The site on this HMA domain-containing protein from Diaporthales posed a problem of mixed chemistry. A helical stretch offered small alanine side chains among charged glutamates and lysines, while the neighbouring strands presented mostly polar groups. A binder had to cover the nonpolar patches without stranding charges or hydrogen-bonding groups away from water. All structures and binding effects described here were computational predictions, with no experimental measurement behind them.

Target sequence: MADSQTFKYHVAMSCGGCSGAVTRVLTKAKDNGDVDNFNVNLKGQYAEFTTKPSNEDAIFQKISKTGKATHKWDSWAAENPEDAAKAEKEAAEEAAKQE

Starting nanobody (VHH) sequence: QVQLVESGGGLVQAGDSLRLSCAASGRTSSLSTMAWFRQAPGKEREFVAAIHTTYGITYYADSVRGRFTISKDNAKNTVNLRMNSLKSEDTAIYYCAAMHLFFASKLREDKYYDYWGQGTQVTVSS

Residues were numbered sequentially along each chain, without an antibody numbering scheme. In the starting model, the binder's CDR2 lay along the target's helical stretch from Ala85 to Ala96, and its framework Arg65 formed a salt bridge with target Glu99. CDR3 reached both that stretch and the strands carrying target Thr6, Lys8 and Glu48. Each round edited the incumbent, the best design up to that point.

## Round 1: positions 31, 33 and 105

With p.Leu31Ile/p.Thr33Val/p.Ser105Asn, the modelled interface improved, and the variant became the incumbent. The CDR1 positions, 31 and 33, had no persistent contact with the target before or after. In CDR3, Ser105 had hydrogen-bonded to target Glu48, whereas the longer Asn105 only grazed Glu48 and Asn39. Elsewhere, binder His100 gained a hydrogen bond to target Asp74.

The branched, nonpolar CDR1 residues may have changed how the loops were supported, but no single edit could be credited because they arrived together.

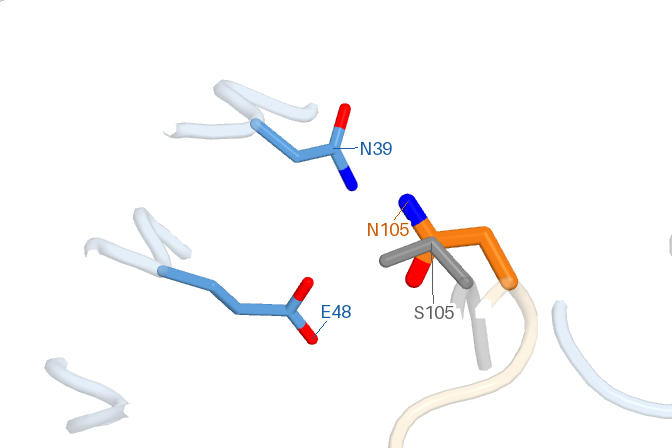
The p.Ser105Asn edit beside target Asn39 and Glu48, with the old side chain gray, the new one orange and target residues blue, as in all the close-ups. In every panel, a dashed line is a polar contact in that particular model; the discussion ignores those that don't recur across predictions.

## Round 2: position 55

The edit p.Tyr55Gln left predicted binding about the same, so the incumbent stayed. In CDR2, Tyr55 had hydrogen-bonded to the backbone of target Ala85 and rested against Lys89. Gln55 gave up that bond and lay against Glu88, Lys89 and Ala92.

The pose also shifted. Binder Leu101 picked up target Asn37, Phe38 and Glu48, while binder His52 lost its hold on Glu88 and Tyr59 moved off Glu99. These gains and losses apparently cancelled.

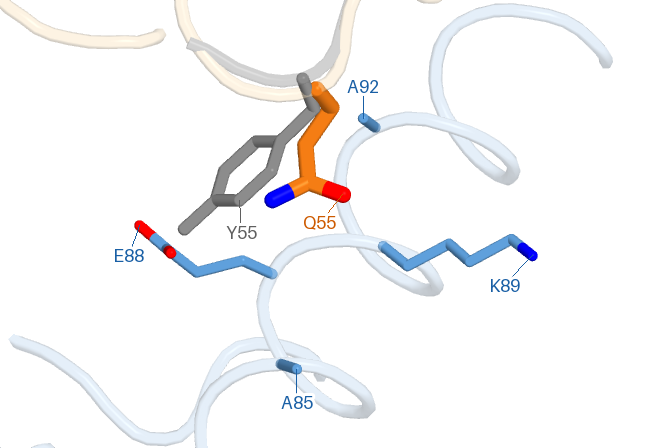
The p.Tyr55Gln edit with target Ala85, Glu88, Lys89 and Ala92, the old binder laid onto the new pose.

## Round 3: position 102

The p.Phe102Trp variant was expected to be a much weaker binder and was dropped. Phe102, in CDR3, had linked the two parts of the site: its backbone hydrogen-bonded to target Lys8 on a strand, and it nestled against helical Glu88, Ala91 and Ala92. With tryptophan, the binder could not be placed reliably. The larger indole probably did not fit a space that suited a phenyl ring.

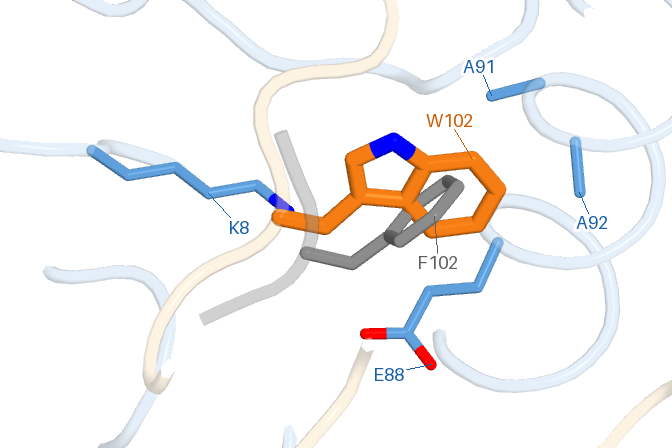
The p.Phe102Trp edit among target Lys8, Glu88, Ala91 and Ala92.

## Round 4: positions 59 and 106

Together, p.Tyr59Asp/p.Lys106Thr were expected to reduce affinity sharply, and neither was kept. CDR2 Tyr59 had hydrogen-bonded to the backbone of target Ala92 and covered Ala95, Ala96 and Glu99. CDR3 Lys106 had merely brushed target Asn37. The variant had no dependable binding geometry.

Replacing a ring over alanines with a short carboxylate near a glutamate seemed the likelier cause, although the two edits were not separated.

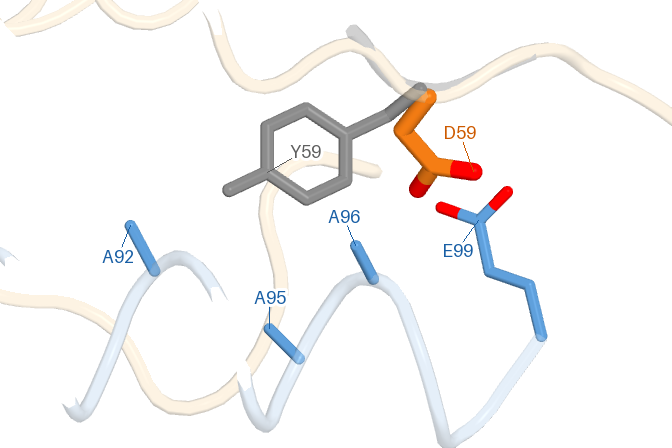
The p.Tyr59Asp edit with target Ala92, Ala95, Ala96 and Glu99, the variant laid onto the earlier design's pose.

## Round 5: position 55

Carrying p.Tyr55Asp, the nanobody was predicted to bind far worse, and the incumbent stood. Tyr55's contacts with target Ala85 and Lys89 gave way to an uncertain placement of the whole binder.

Neutral glutamine had been tolerated here, so losing the ring was not a sufficient explanation. Aspartate is shorter and negatively charged, and it may have covered too little of the helix while sitting unfavourably near target Glu88. The nearby Lys89 evidently did not compensate.

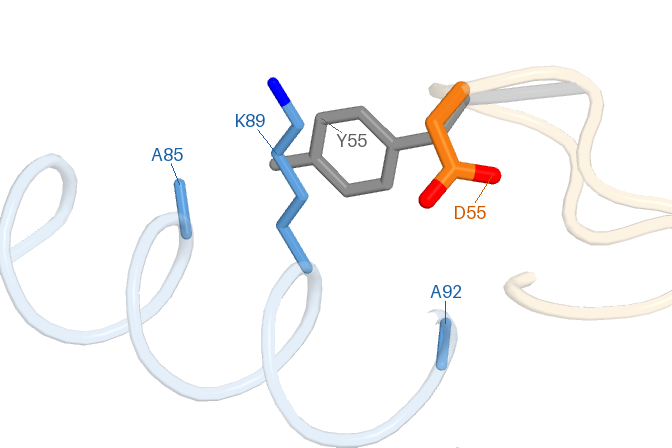
The p.Tyr55Asp edit with target Ala85, Lys89 and Ala92, the variant laid onto the earlier design's pose.

## Round 6: position 32

The edit p.Ser32Ala was expected to enhance affinity and was carried forward. This CDR1 residue only skimmed target Glu88, whether serine or alanine. The contact changes appeared in CDR3: the backbone of Ala104 gained a hydrogen bond to target Tyr46, and Asn105 settled against target Asn39 and hydrogen-bonded to it. Binder His100 and Tyr112 lost their hydrogen bonds to target Asp74 and Thr6, respectively.

Removing the hydroxyl therefore seemed to act indirectly, perhaps by letting CDR3 sit differently on the strands.

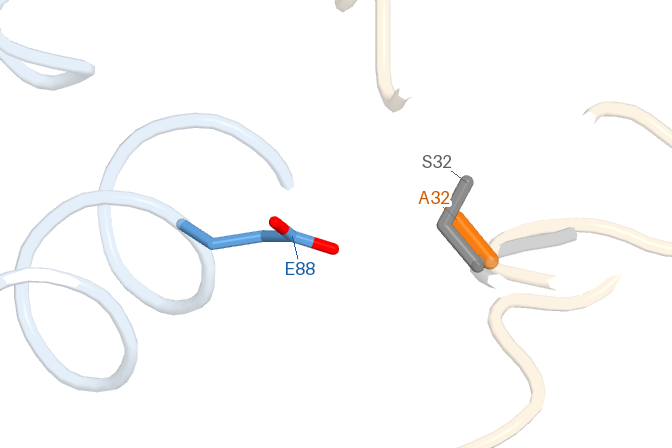
The p.Ser32Ala edit next to target Glu88.

## Round 7: position 55

After p.Tyr55Phe, the modelled interface improved, making this variant the incumbent. Without the hydroxyl, the hydrogen bond to the backbone of target Ala85 disappeared, and the ring lay against Ala85, Glu88 and Lys89.

Glutamate and lysine have nonpolar carbon chains beneath their charged tips, which a phenyl ring can cover. That broader packing plausibly outweighed the lost bond.

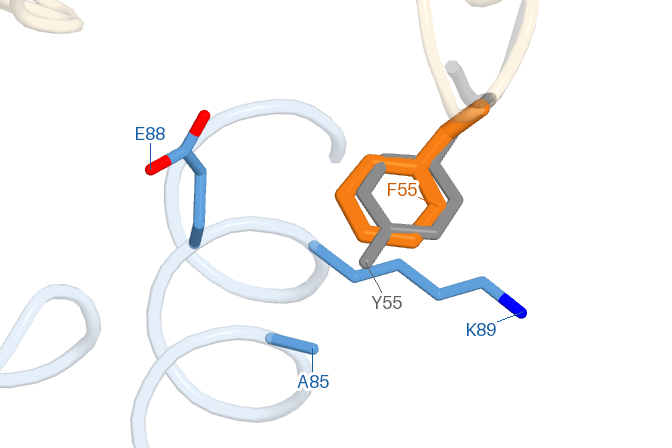
The p.Tyr55Phe edit against target Ala85, Glu88 and Lys89.

## Round 8: positions 32, 55 and 102

The combination p.Ala32Ser/p.Phe55Tyr/p.Phe102Leu was predicted to bind much worse and was set aside. No trustworthy arrangement replaced the incumbent's, in which Ala32 skimmed target Glu88, Phe55 covered the helix and Phe102 spanned Lys8 and the helical alanines.

The first two edits simply restored the round 1 design, which had a well-defined pose, so the collapse pointed to Leu102. Leucine is hydrophobic too, but its branched shape probably could not stand in for a flat ring.

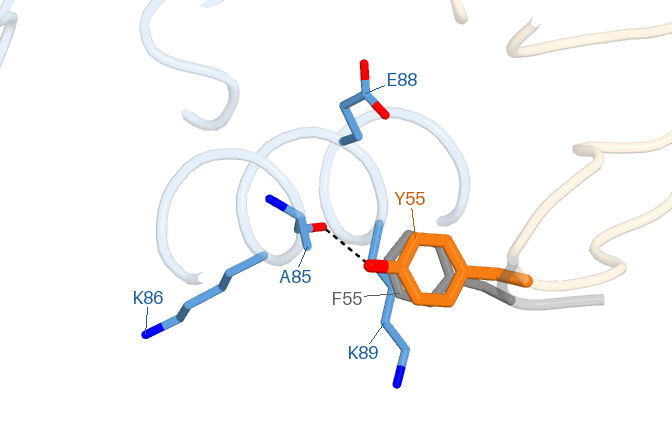
The p.Phe55Tyr edit with target Ala85, Lys86, Glu88 and Lys89.

## Round 9: positions 52, 104 and 112

Under p.His52Tyr/p.Ala104Trp/p.Tyr112His, the modelled interface deteriorated severely, and the incumbent was retained. CDR2 His52 had hydrogen-bonded to target Glu88. In CDR3, Ala104 had touched target Ala91 and bonded through its backbone to Tyr46, while Tyr112 had leaned on target Thr6. The variant did not settle convincingly on the target.

Tryptophan may have crowded the alanine's small space, or tyrosine may have overshot the histidine's partner. Responsibility could not be divided among the three edits.

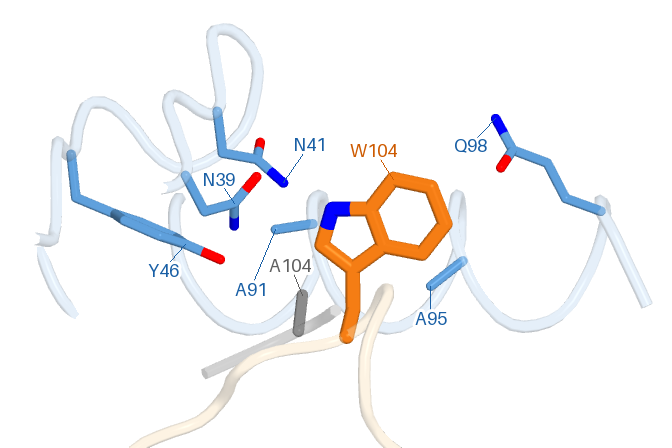
The p.Ala104Trp edit among target Asn39, Asn41, Tyr46, Ala91, Ala95 and Gln98.

## Round 10: position 111

Expected affinity was essentially unchanged by p.Lys111Tyr, which was not adopted. CDR3 Lys111 had made no lasting contact, and Tyr111 reached target Ser4, Gln5, Thr6 and Thr50 only lightly. Glancing contact between a ring and this polar edge apparently added little.

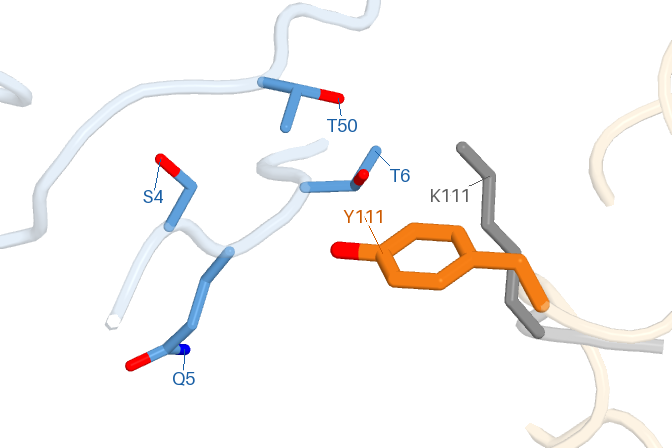
The p.Lys111Tyr edit near target Ser4, Gln5, Thr6 and Thr50.

## Round 11: positions 55, 101 and 102

The p.Phe55Pro/p.Leu101Val/p.Phe102Gly variant was expected to be a far weaker binder and was discarded. Phe55 and Phe102 had both covered the target helix, and Leu101 had rested on target Lys8. With all three made smaller, the complex could no longer be modelled with confidence.

Much nonpolar surface was removed, and proline and glycine also alter backbone preferences. The result fitted the earlier sensitivity of position 102 without isolating it.

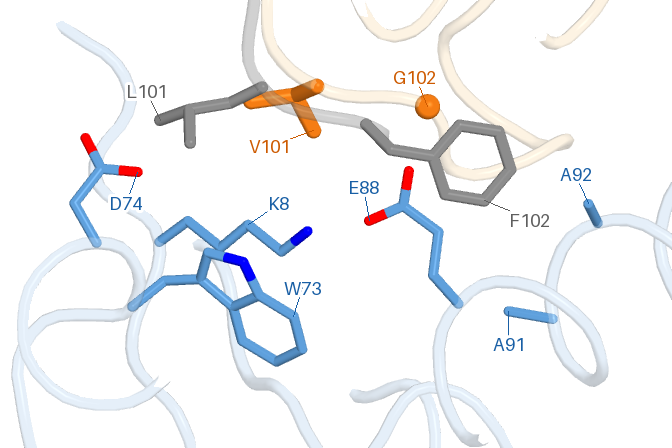
The p.Phe102Gly and p.Leu101Val edits with target Lys8, Trp73, Asp74, Glu88, Ala91 and Ala92, the variant laid onto the earlier design's pose.

## Round 12: position 102

On its own, p.Phe102Pro was expected to reduce affinity greatly, so Phe102 stayed. The binder's position became indeterminate. Proline lacks the reach to cover target Glu88, Ala91 and Ala92, and it has no backbone NH, so it may also have disturbed the bond to Lys8. Since tryptophan and leucine retain that NH and also fared badly, side-chain fit was the likelier common requirement.

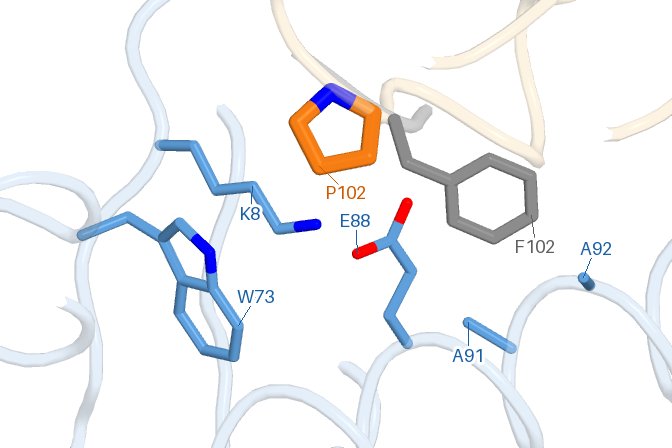
The p.Phe102Pro edit with target Lys8, Trp73, Glu88, Ala91 and Ala92.

## Round 13: position 106

With p.Lys106Tyr, the design was predicted to bind worse and did not replace the incumbent. Lys106 had been in faint contact with target Glu48, and Tyr106 was in equally faint contact with Asn37. Meanwhile, binder Ala104 lost its backbone hydrogen bond to target Tyr46. The bulky ring may have nudged CDR3 out of place without providing useful packing.

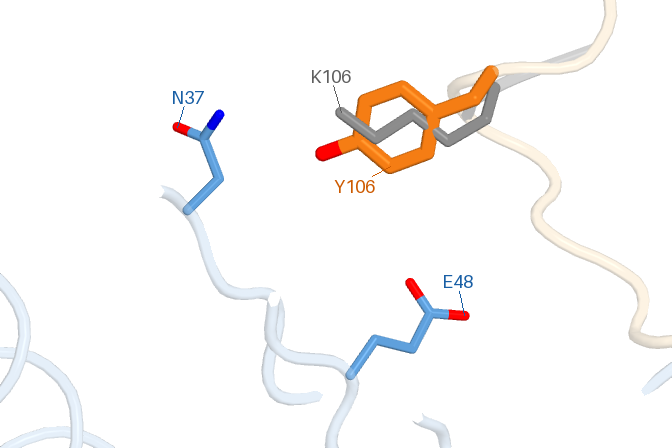
The p.Lys106Tyr edit near target Asn37 and Glu48.

## Round 14: position 58

The modelled interface held steady after p.Thr58Tyr, and the incumbent was kept. CDR2 Thr58 had just reached target Ala96 and Glu99, and Tyr58 just reached Ala96. Although flanked by the contacting Ile57 and Tyr59, this side chain probably pointed away from the helix.

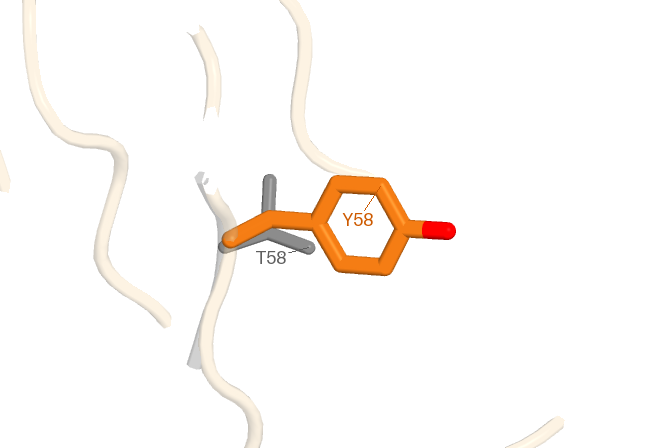
The p.Thr58Tyr edit, with no target residue close enough to be drawn.

## Round 15: positions 55 and 106

The p.Phe55Tyr/p.Lys106Gly variant was expected to be a stronger binder and took over as incumbent. Tyr55 regained its hydrogen bond to the backbone of target Ala85 and kept contact with Lys89. Gly106 made no sustained contact, but binder Tyr112 moved from target Thr6 to Glu48, packing and hydrogen-bonding there. Binder Ala104 lost its contact with target Ala91.

This variant differed from the round 6 design, already surpassed, only by Gly106, which argued that glycine was beneficial. Removing the lysine may have freed Glu48 for Tyr112 or relaxed the loop. Phe55 was not tested alongside Gly106.

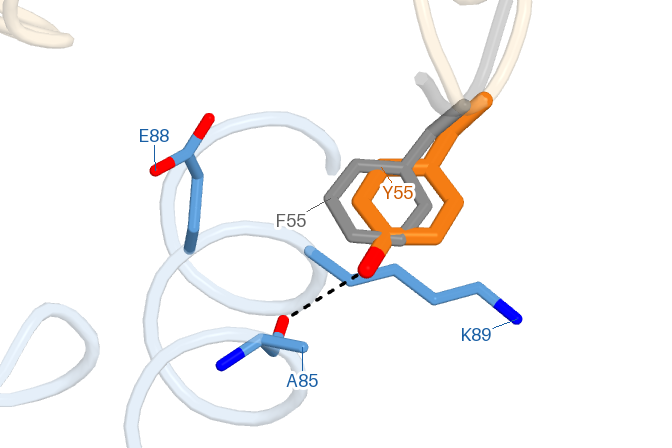
The p.Phe55Tyr edit against target Ala85, Glu88 and Lys89.

## Round 16: position 56

Introducing p.Gly56Glu made no appreciable difference to predicted binding, and Gly56 was retained. Neither residue at this CDR2 position engaged the target consistently. The carboxylate presumably stayed in solvent, in contrast to the poorly tolerated aspartate at neighbouring position 55.

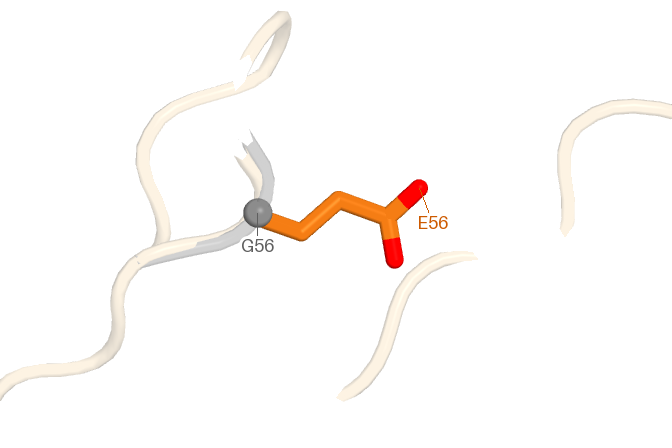
The p.Gly56Glu edit, with no target residue near enough to be drawn.

## The resulting design

The best design overall came from round 15 and carried p.Leu31Ile/p.Ser32Ala/p.Thr33Val/p.Ser105Asn/p.Lys106Gly relative to the start. It was predicted to bind far better than the starting nanobody, with a confidently modelled interface.

Final sequence: QVQLVESGGGLVQAGDSLRLSCAASGRTSSIAVMAWFRQAPGKEREFVAAIHTTYGITYYADSVRGRFTISKDNAKNTVNLRMNSLKSEDTAIYYCAAMHLFFANGLREDKYYDYWGQGTQVTVSS

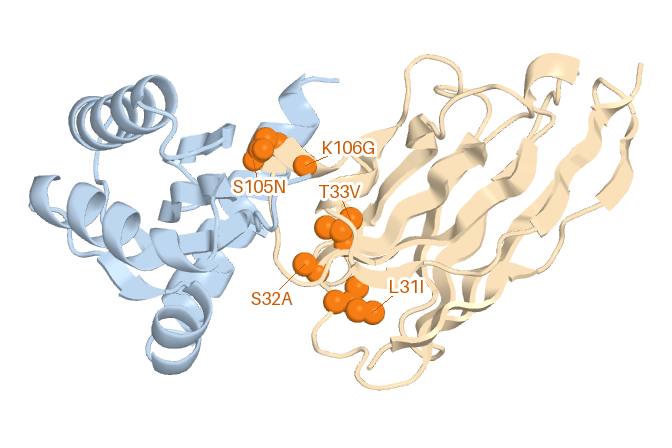
The whole final complex, with the target pale blue, the binder pale orange and side chains that differ from the start shown as orange spheres.

## What this target wanted from a binder

Above all, the predictions favoured phenylalanine at binder position 102, against target Glu88, Ala91 and Ala92, with its backbone bonded to Lys8. At binder position 55, they favoured phenylalanine or tyrosine and tolerated glutamine. The rest of the helical stretch was held by binder His52 at target Glu88, Ile57 at Ala92 and Glu93, and Tyr59 at Ala92, Ala95 and Ala96, with Arg65 pairing with Glu99 just beyond. None of these last four was tested alone.

On the strands, the favoured design placed binder Phe103 over target Thr6, Lys8 and Glu48, the Ala104 backbone at Tyr46, Asn105 at Asn39 and Tyr112 at Glu48. Small residues at binder positions 32 and 106 helped, probably by adjusting CDR3.

The predictions argued against tryptophan, leucine or proline at binder position 102, aspartate at 55 and tyrosine at 106. Aspartate at 59 and extra bulk at 52 or 104 were suspect, though seen only in combinations. Larger side chains at the peripheral positions 56, 58 and 111 brought no predicted benefit.